The target was a DUF1259 domain-containing protein from Saccharopolyspora sp. ASAGF58.

Target sequence: MGDPAHLAQVVRAALDATAIPPAAAAPAQQPAIDLDTAGIDNALGRRGSADGGIYRFTIARNDAAQDSGHVVPPGTGVNTALNFQPVGGGRAAINGDFVVTAPEVQNVIQALRRGEITWSNCTTNSLTDEPRLFYMHFWAVDNAVALAKALRTAVDATNAKPAQ

Starting minibinder sequence: SRRRRRRLRRRRLRLIREAKELLREEFGDEFGGFDNLEDYSEDDEEDAETLYETLQVYEEMFQYEEDADELRALREEAAEIFEEYEALN

Predicted complex (target, then binder):
């Protein structure tokens, strides 16, 4: 029971159970994303980017300042974040944050619920008061394109900048 | 029963109106999103659950505001409506 290698494995397993996937040490070439990324992009009307085996979207708001020049902690920025982690068979474990104003909450909840996406709110207010921003953390595991369609409805319920 | 569903519908519609008034007083014109609560079916269990969940989020978002106790009371009533609606199904 006192084997250091066993203890390290137990600690790693607990961290994995409670955490966002660890950042991969990426070489010069990204691994292929095992998802229908074209289908996800079409559903969201936006292009994602691969980062360490995760397919990510960062979506700015029309009404929030963007150029702080600082690296911000997760869950404290002004951008909606959608992350798709492949889990095989065209399915993804998704997580992220919607950045919302109070009037946007009901439609975002409705979209997430209809997509069977779990959420919890974060009550951290933006450091700027204009607009007053709130965070809704979400997660689910399902077919990635189906989730992307539900997330699109939620993104459209926010004051999201149009895709470039 | 049909009679019990009608009572729940009337309570839900009253609760929607009270929640709209409270949040408009707190946030004024920026709170046009509450008009969406009127799009829900009066007898739809999904609409009752969505109302309850929306008010839970507002209670947490505004927990330090002067109207936080009123939001909590509205959320608690929405939970009662949702539980009674579930009991009919």

All structures and binding outcomes here came from computation, and nothing was measured.

The first mutant combined G33T, E46D and E53F, and its predicted affinity decreased sharply from that of the starting design. On the binder's second helix, E46 had formed a salt bridge with target R114, while E53 had paired with target R113 and lain against target I109 and W119. Phenylalanine cannot form a salt bridge, and aspartate has less reach than glutamate, so both pairings may have suffered. Loop residue G33 had no regular contact. The mutant could not be placed reliably on the target.

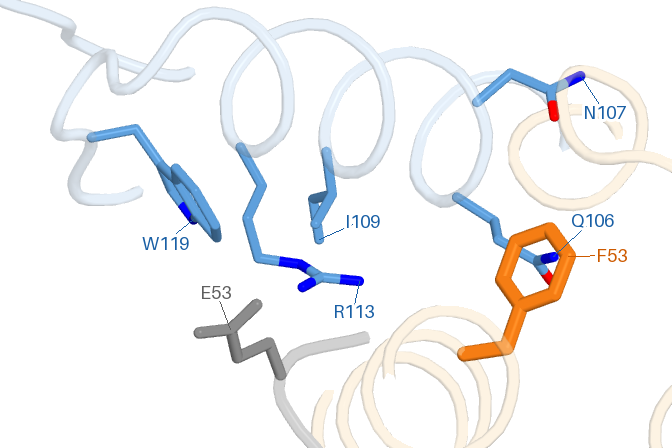
E53F overlaid on the starting pose near target I109, R113 and W119, with the old side chain gray, the new one orange and target residues blue. Here and below, any dashes link polar atoms that lie close in one sampled model; the description keeps to bonds found in a majority of the models.

The combination E30R, M61R and E65D was also strongly disfavored by the calculation. Binder M61, on the second helix, had rested on target V105 and F134, a nonpolar patch that probably accommodates a charge poorly. In the loops, E65 had paired with target R132 and E30 had only grazed target P103. No dependable model of the complex emerged.

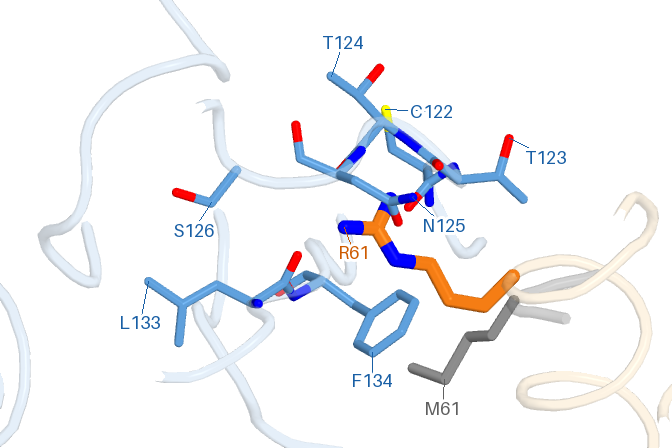
M61R overlaid on the starting pose near target C122, L133 and F134.

With N36Q, E60Q and F62P, the binder was expected to be much weaker, and its position on the target was uncertain. Binder F62 had contacted target A102, R132 and F134. Proline removes the aromatic ring and may also have distorted the second helix. The other changes were milder, at E60 beside target N121 and at N36, a loop residue without a lasting contact.

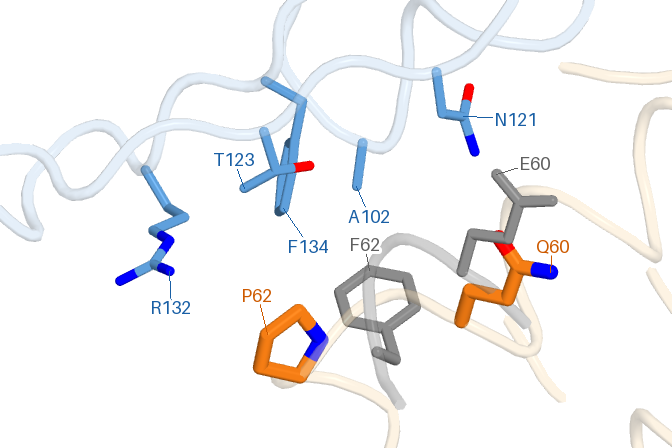
F62P and E60Q with target A102, N121, R132 and F134.

F27Y, E49Y and E53V together were computed to be highly unfavorable, leaving no trustworthy pose. Binder E49 and E53 had both formed salt bridges with target R113, so this mutant plausibly left that arginine without an acidic partner. F27, on the first helix, had merely brushed target R132.

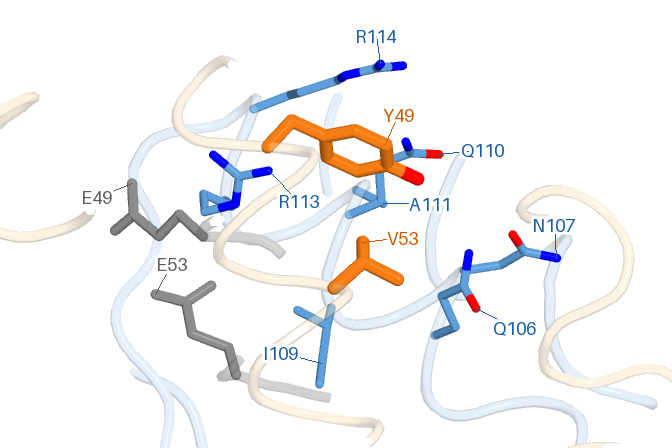
E53V and E49Y overlaid on the starting pose near target I109, Q110 and R113.

Predicted affinity again fell steeply with F31A, F34L and E46A. Binder loop residue F31 had covered target A102 and P103, and E46 had paired with target R114. Alanine offers neither the ring's surface nor the acid's charge. F34 had no persistent contact at this stage. With no reliable pose for the mutant, the starting design remained the running best.

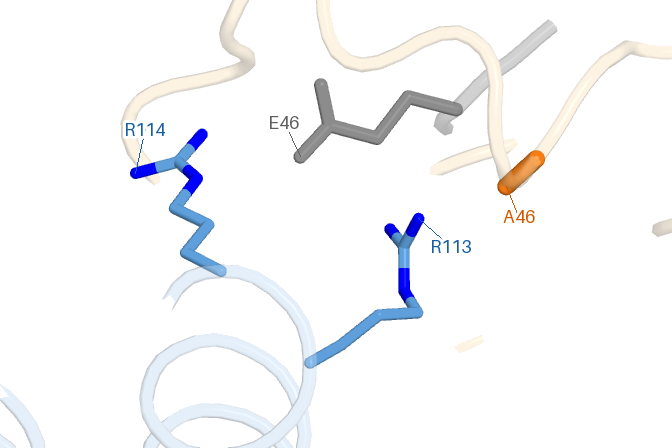
E46A overlaid on the starting pose beside target R113 and R114.

The mutant carrying T50I and Q63E was expected to be a stronger binder. On the second helix, T50 had hardly reached target R113, whereas I50 lay against target Q106, Q110 and R113. Glutamine and arginine have carbon stems beneath their polar tips, and isoleucine probably benefited from covering them. Binder position 63, in a loop, gave up a faint contact with target T123. Both changes entered the running best.

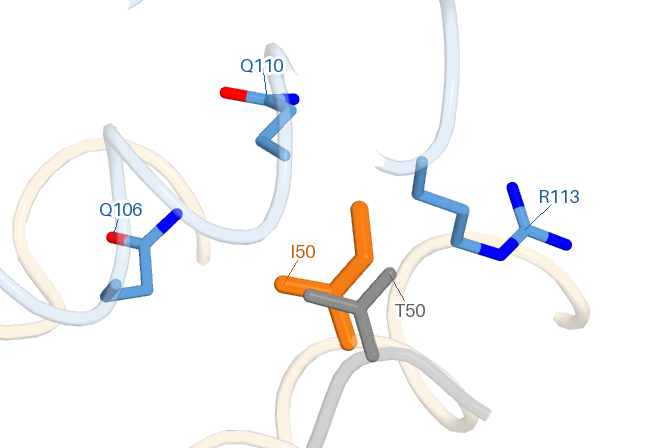
T50I with target Q106, Q110 and R113.

Adding G32N, E49L and T54S increased predicted affinity greatly. Binder L49 kept its contact with target R113 without the salt bridge, which E53 still supplied. The smaller S54 only skimmed target Q106 and I109, and N32 came lightly against target P103 and N107. Elsewhere, the binder's F34 backbone gained a hydrogen bond to target Q106, Y58 gained one to that residue's backbone, and D47 paired with target R114. Binder L37 left target Q106, and E65 lost its bridge to target R132. A smaller residue at 54 may have let the binder settle around the glutamine, although no change was tested alone. All three were carried into the new running best.

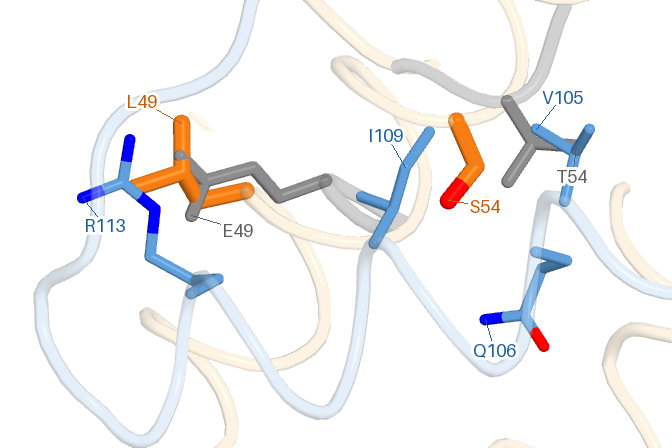
T54S and E49L with target V105, Q106, I109 and R113.

The calculation heavily disfavored F27Y, F34Q and Y58Q, and could not settle on a pose. In the running best, binder F27 contacted target A102, and F34 lay against target Q106. Y58, on the second helix, covered target V105 and Q106 while hydrogen bonding to the backbone of A102 and Q106. Glutamine can form hydrogen bonds, but it probably could not replace the broad surfaces of the rings at 34 and 58.

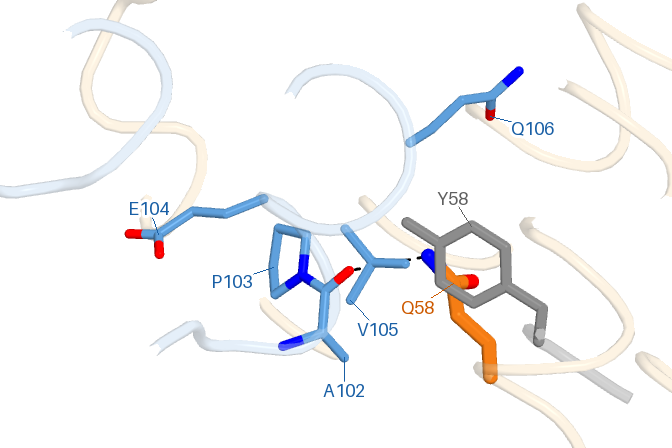
Y58Q with target A102, P103, V105 and Q106.

G33H with M61H gave a large decrease in predicted affinity. Binder M61 had reached target A102, V105, C122 and F134, but H61 retained only F134, suggesting that a polar ring fitted this patch less well than flexible methionine. H33 lost glycine's light contacts with target P103, Q106 and N107. The binder shifted and gained some contacts through F27 and I50, but lost F34's hold on target Q106 and D47's bridge to target R114.

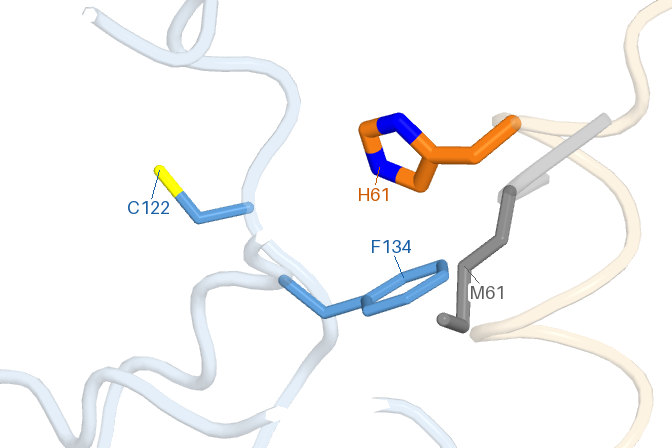
M61H near target C122 and F134, with the earlier binder overlaid on the new pose.

A binder with F27W, E46R and Y58K was expected to be far weaker. W27 added target P103 to its contact with A102. K58 still touched target V105 and hydrogen bonded to A102 and Q106, but no longer lay against Q106, and binder F34 lost its hydrogen bond to that residue. R46 replaced a salt bridge to target R114 with a contact between like charges. Repulsion and the missing tyrosine ring were both plausible costs.

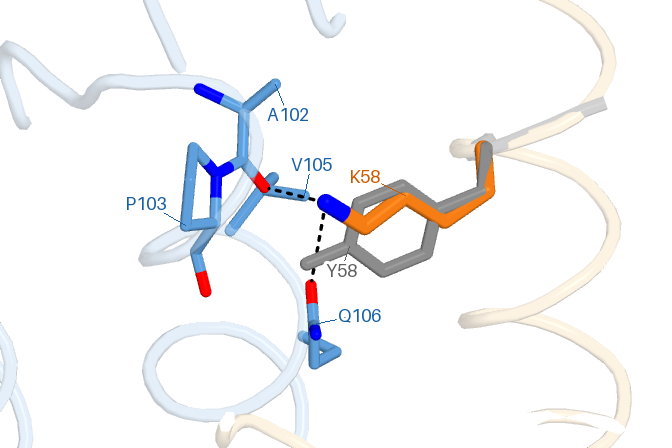
Y58K near target A102, V105 and Q106, with the earlier binder overlaid on the new pose.

E53F, Y58I and M61D were computed to be very unfavorable as a set, and no credible pose was found. Along the binder's second helix, they removed the acid paired with target R113, took away the hydroxyl that bonded to the target backbone, and put a charge where methionine had met target V105 and F134. Any of these could have contributed.

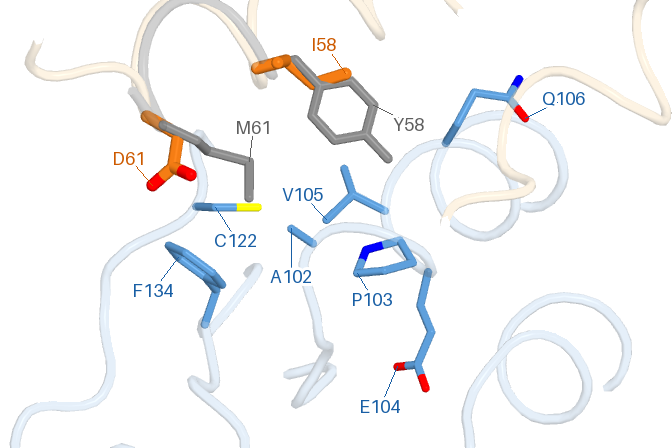
M61D and Y58I overlaid on the running best's pose near target A102, V105, Q106 and F134.

The more conservative pair F34L and Y58F also lowered predicted affinity substantially. Binder L34 preserved both the backbone hydrogen bond and the contact with target Q106. F58 lay against target A102 and V105 but, lacking a hydroxyl, lost the hydrogen bonds to the target backbone. The pose moved, and binder D47 separated from target R114. This suggested that the tyrosine hydroxyl helped position the binder, though F34L could have shared the cost.

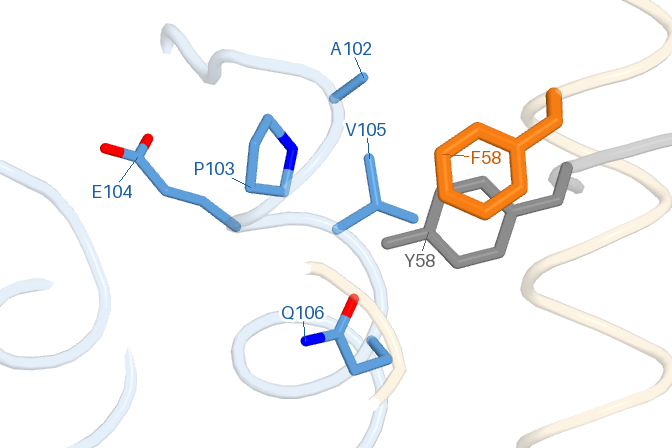
Y58F with target A102, V105 and Q106.

D47E and I50D were strongly disfavored by the calculation. Binder D50 formed a salt bridge with target R113 and still touched Q110, but lacked isoleucine's contact with R114. The longer E47 lost the bridge to target R114 and only grazed Q106. As the binder shifted, Y58 also let go of target Q106. A new charge pair apparently did not compensate for the lost nonpolar surface and the other broken contacts.

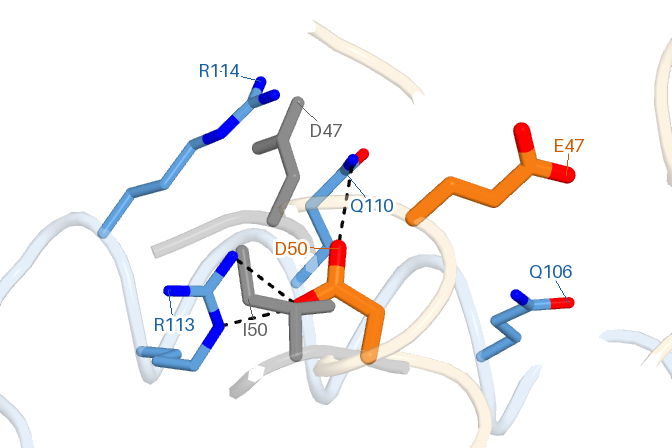
I50D and D47E with target Q106, Q110, R113 and R114.

Predicted affinity increased with R12M, N36D and D67L. Binder loop residue N36 had been in only slight contact with target N107, Q110 and R114. D36, similar in size but negatively charged, hydrogen bonded to Q110 and formed a salt bridge with R114, while binder E60 lost a hydrogen bond to target N121. Positions 12 and 67, on the binder's first and third helices, made no regular target contact before or after. N36D was thus the likeliest contributor, though it was not isolated. All three changes joined the running best.

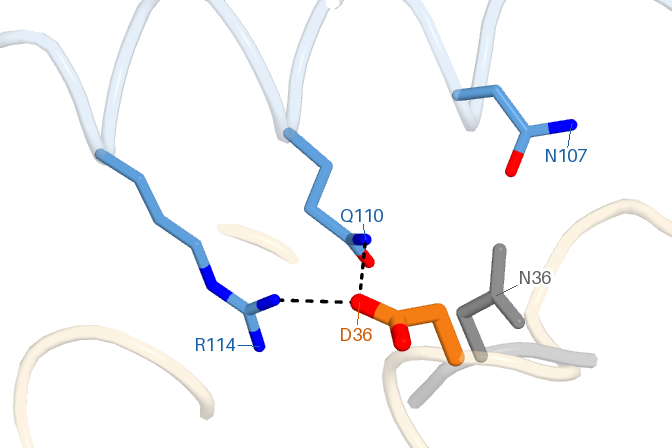
N36D with target N107, Q110 and R114.

The mutant with F34L, D36V and D47Y was expected to bind much more weakly. Binder L34 again kept its interactions with target Q106, but both aspartate bridges to target R114 disappeared. V36 rested against target Q106 instead, and Y47 scarcely met target Q110. Binder E46 picked up a bridge to R114, which apparently was not enough, and N32 lost a hydrogen bond to target N107.

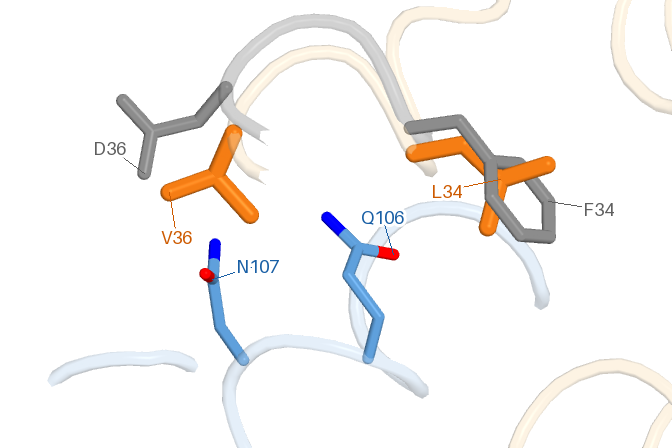
D36V and F34L near target Q106 and N107, with the earlier binder overlaid on the new pose.

Introducing D36W, I50Y and S54I was computed to be very unfavorable. Each found contacts on the target: W36 with Q106 and Q110, Y50 with R113 and W119, and I54 with Q106 and I109. However, the pose shifted. Binder D47 switched from target R114 to R113, and the salt bridges made by D36 and E53 were gone. The added bulk probably displaced the binder from its earlier charge pairings.

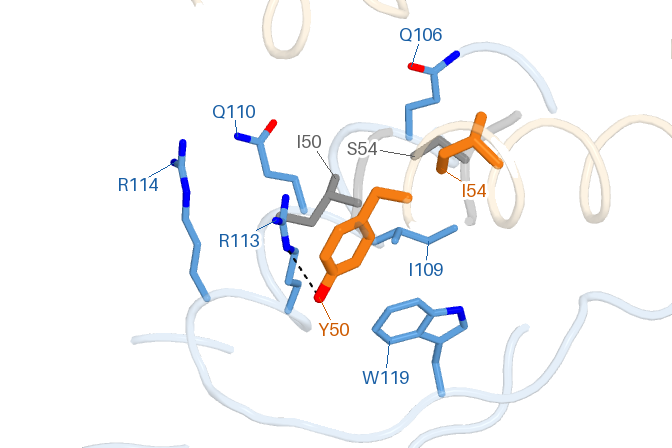
I50Y and S54I with target Q106, I109, R113 and W119.

F31Y and S54L produced a steep drop in predicted affinity. Binder Y31 contacted target P103 as phenylalanine had, and L54 reached target I109 as well as Q106. Yet binder F34 no longer lay against target Q106, and both E46 and D47 lost their interactions with target R114. As with isoleucine, a larger residue at 54 may have held the surfaces apart, although an effect of F31Y could not be excluded.

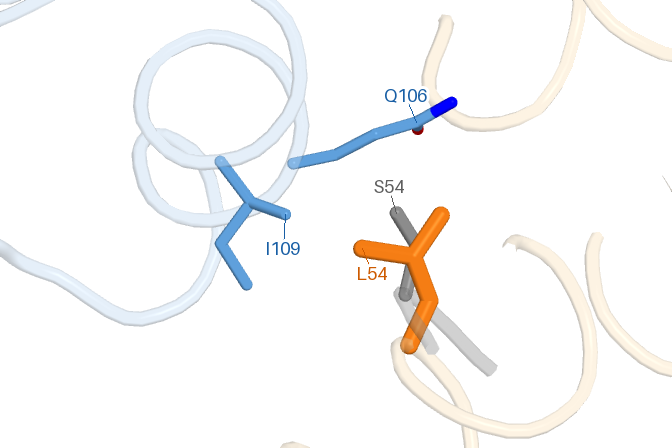
S54L with target Q106 and I109.

The best design overall carried R12M, G32N, N36D, E49L, T50I, T54S, Q63E and D67L. It was expected to be a far stronger binder than the start, and its interface was modelled with confidence.

Final sequence: SRRRRRRLRRRMLRLIREAKELLREEFGDEFNGFDDLEDYSEDDEEDALILYESLQVYEEMFEYEELADELRALREEAAEIFEEYEALN

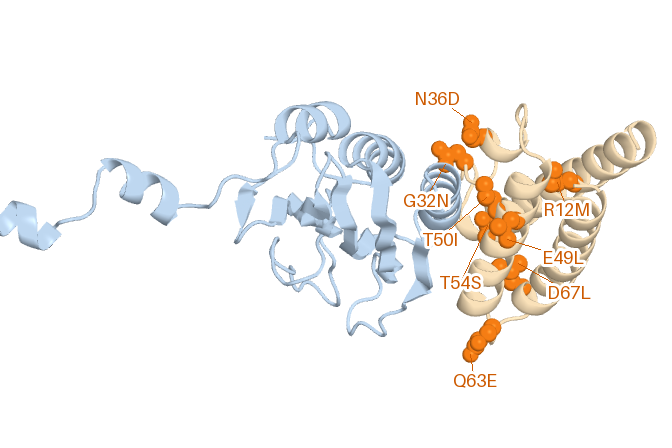
The final complex, with the target pale blue, the binder pale orange and the side chains that differ from the start shown as orange spheres.

Since changes were always made in groups, preferences at single positions remained inferences. Around target A102, P103, V105 and F134, the predictions favored nonpolar cover from binder F27, F31 and M61, with V57 extending it to target I109 and W119. Around target Q106, they favored F34 and its backbone hydrogen bond, a small serine at 54, and a tyrosine at 58 offering both a ring and a hydroxyl. Binder N32 added a hydrogen bond to target N107.

At target Q110, R113 and R114, the predictions favored a mixture of charge and nonpolar contact. Binder D36 and D47 paired with R114, with E46 alongside, and E53 paired with R113, while L49 and I50 lay against the target's long side chains. The calculation disfavored mutants that put polar or charged residues at 61, replaced Y58, enlarged S54, made position 50 acidic or aromatic, or removed the acids at 36, 47 or 53, even when they gained other contacts.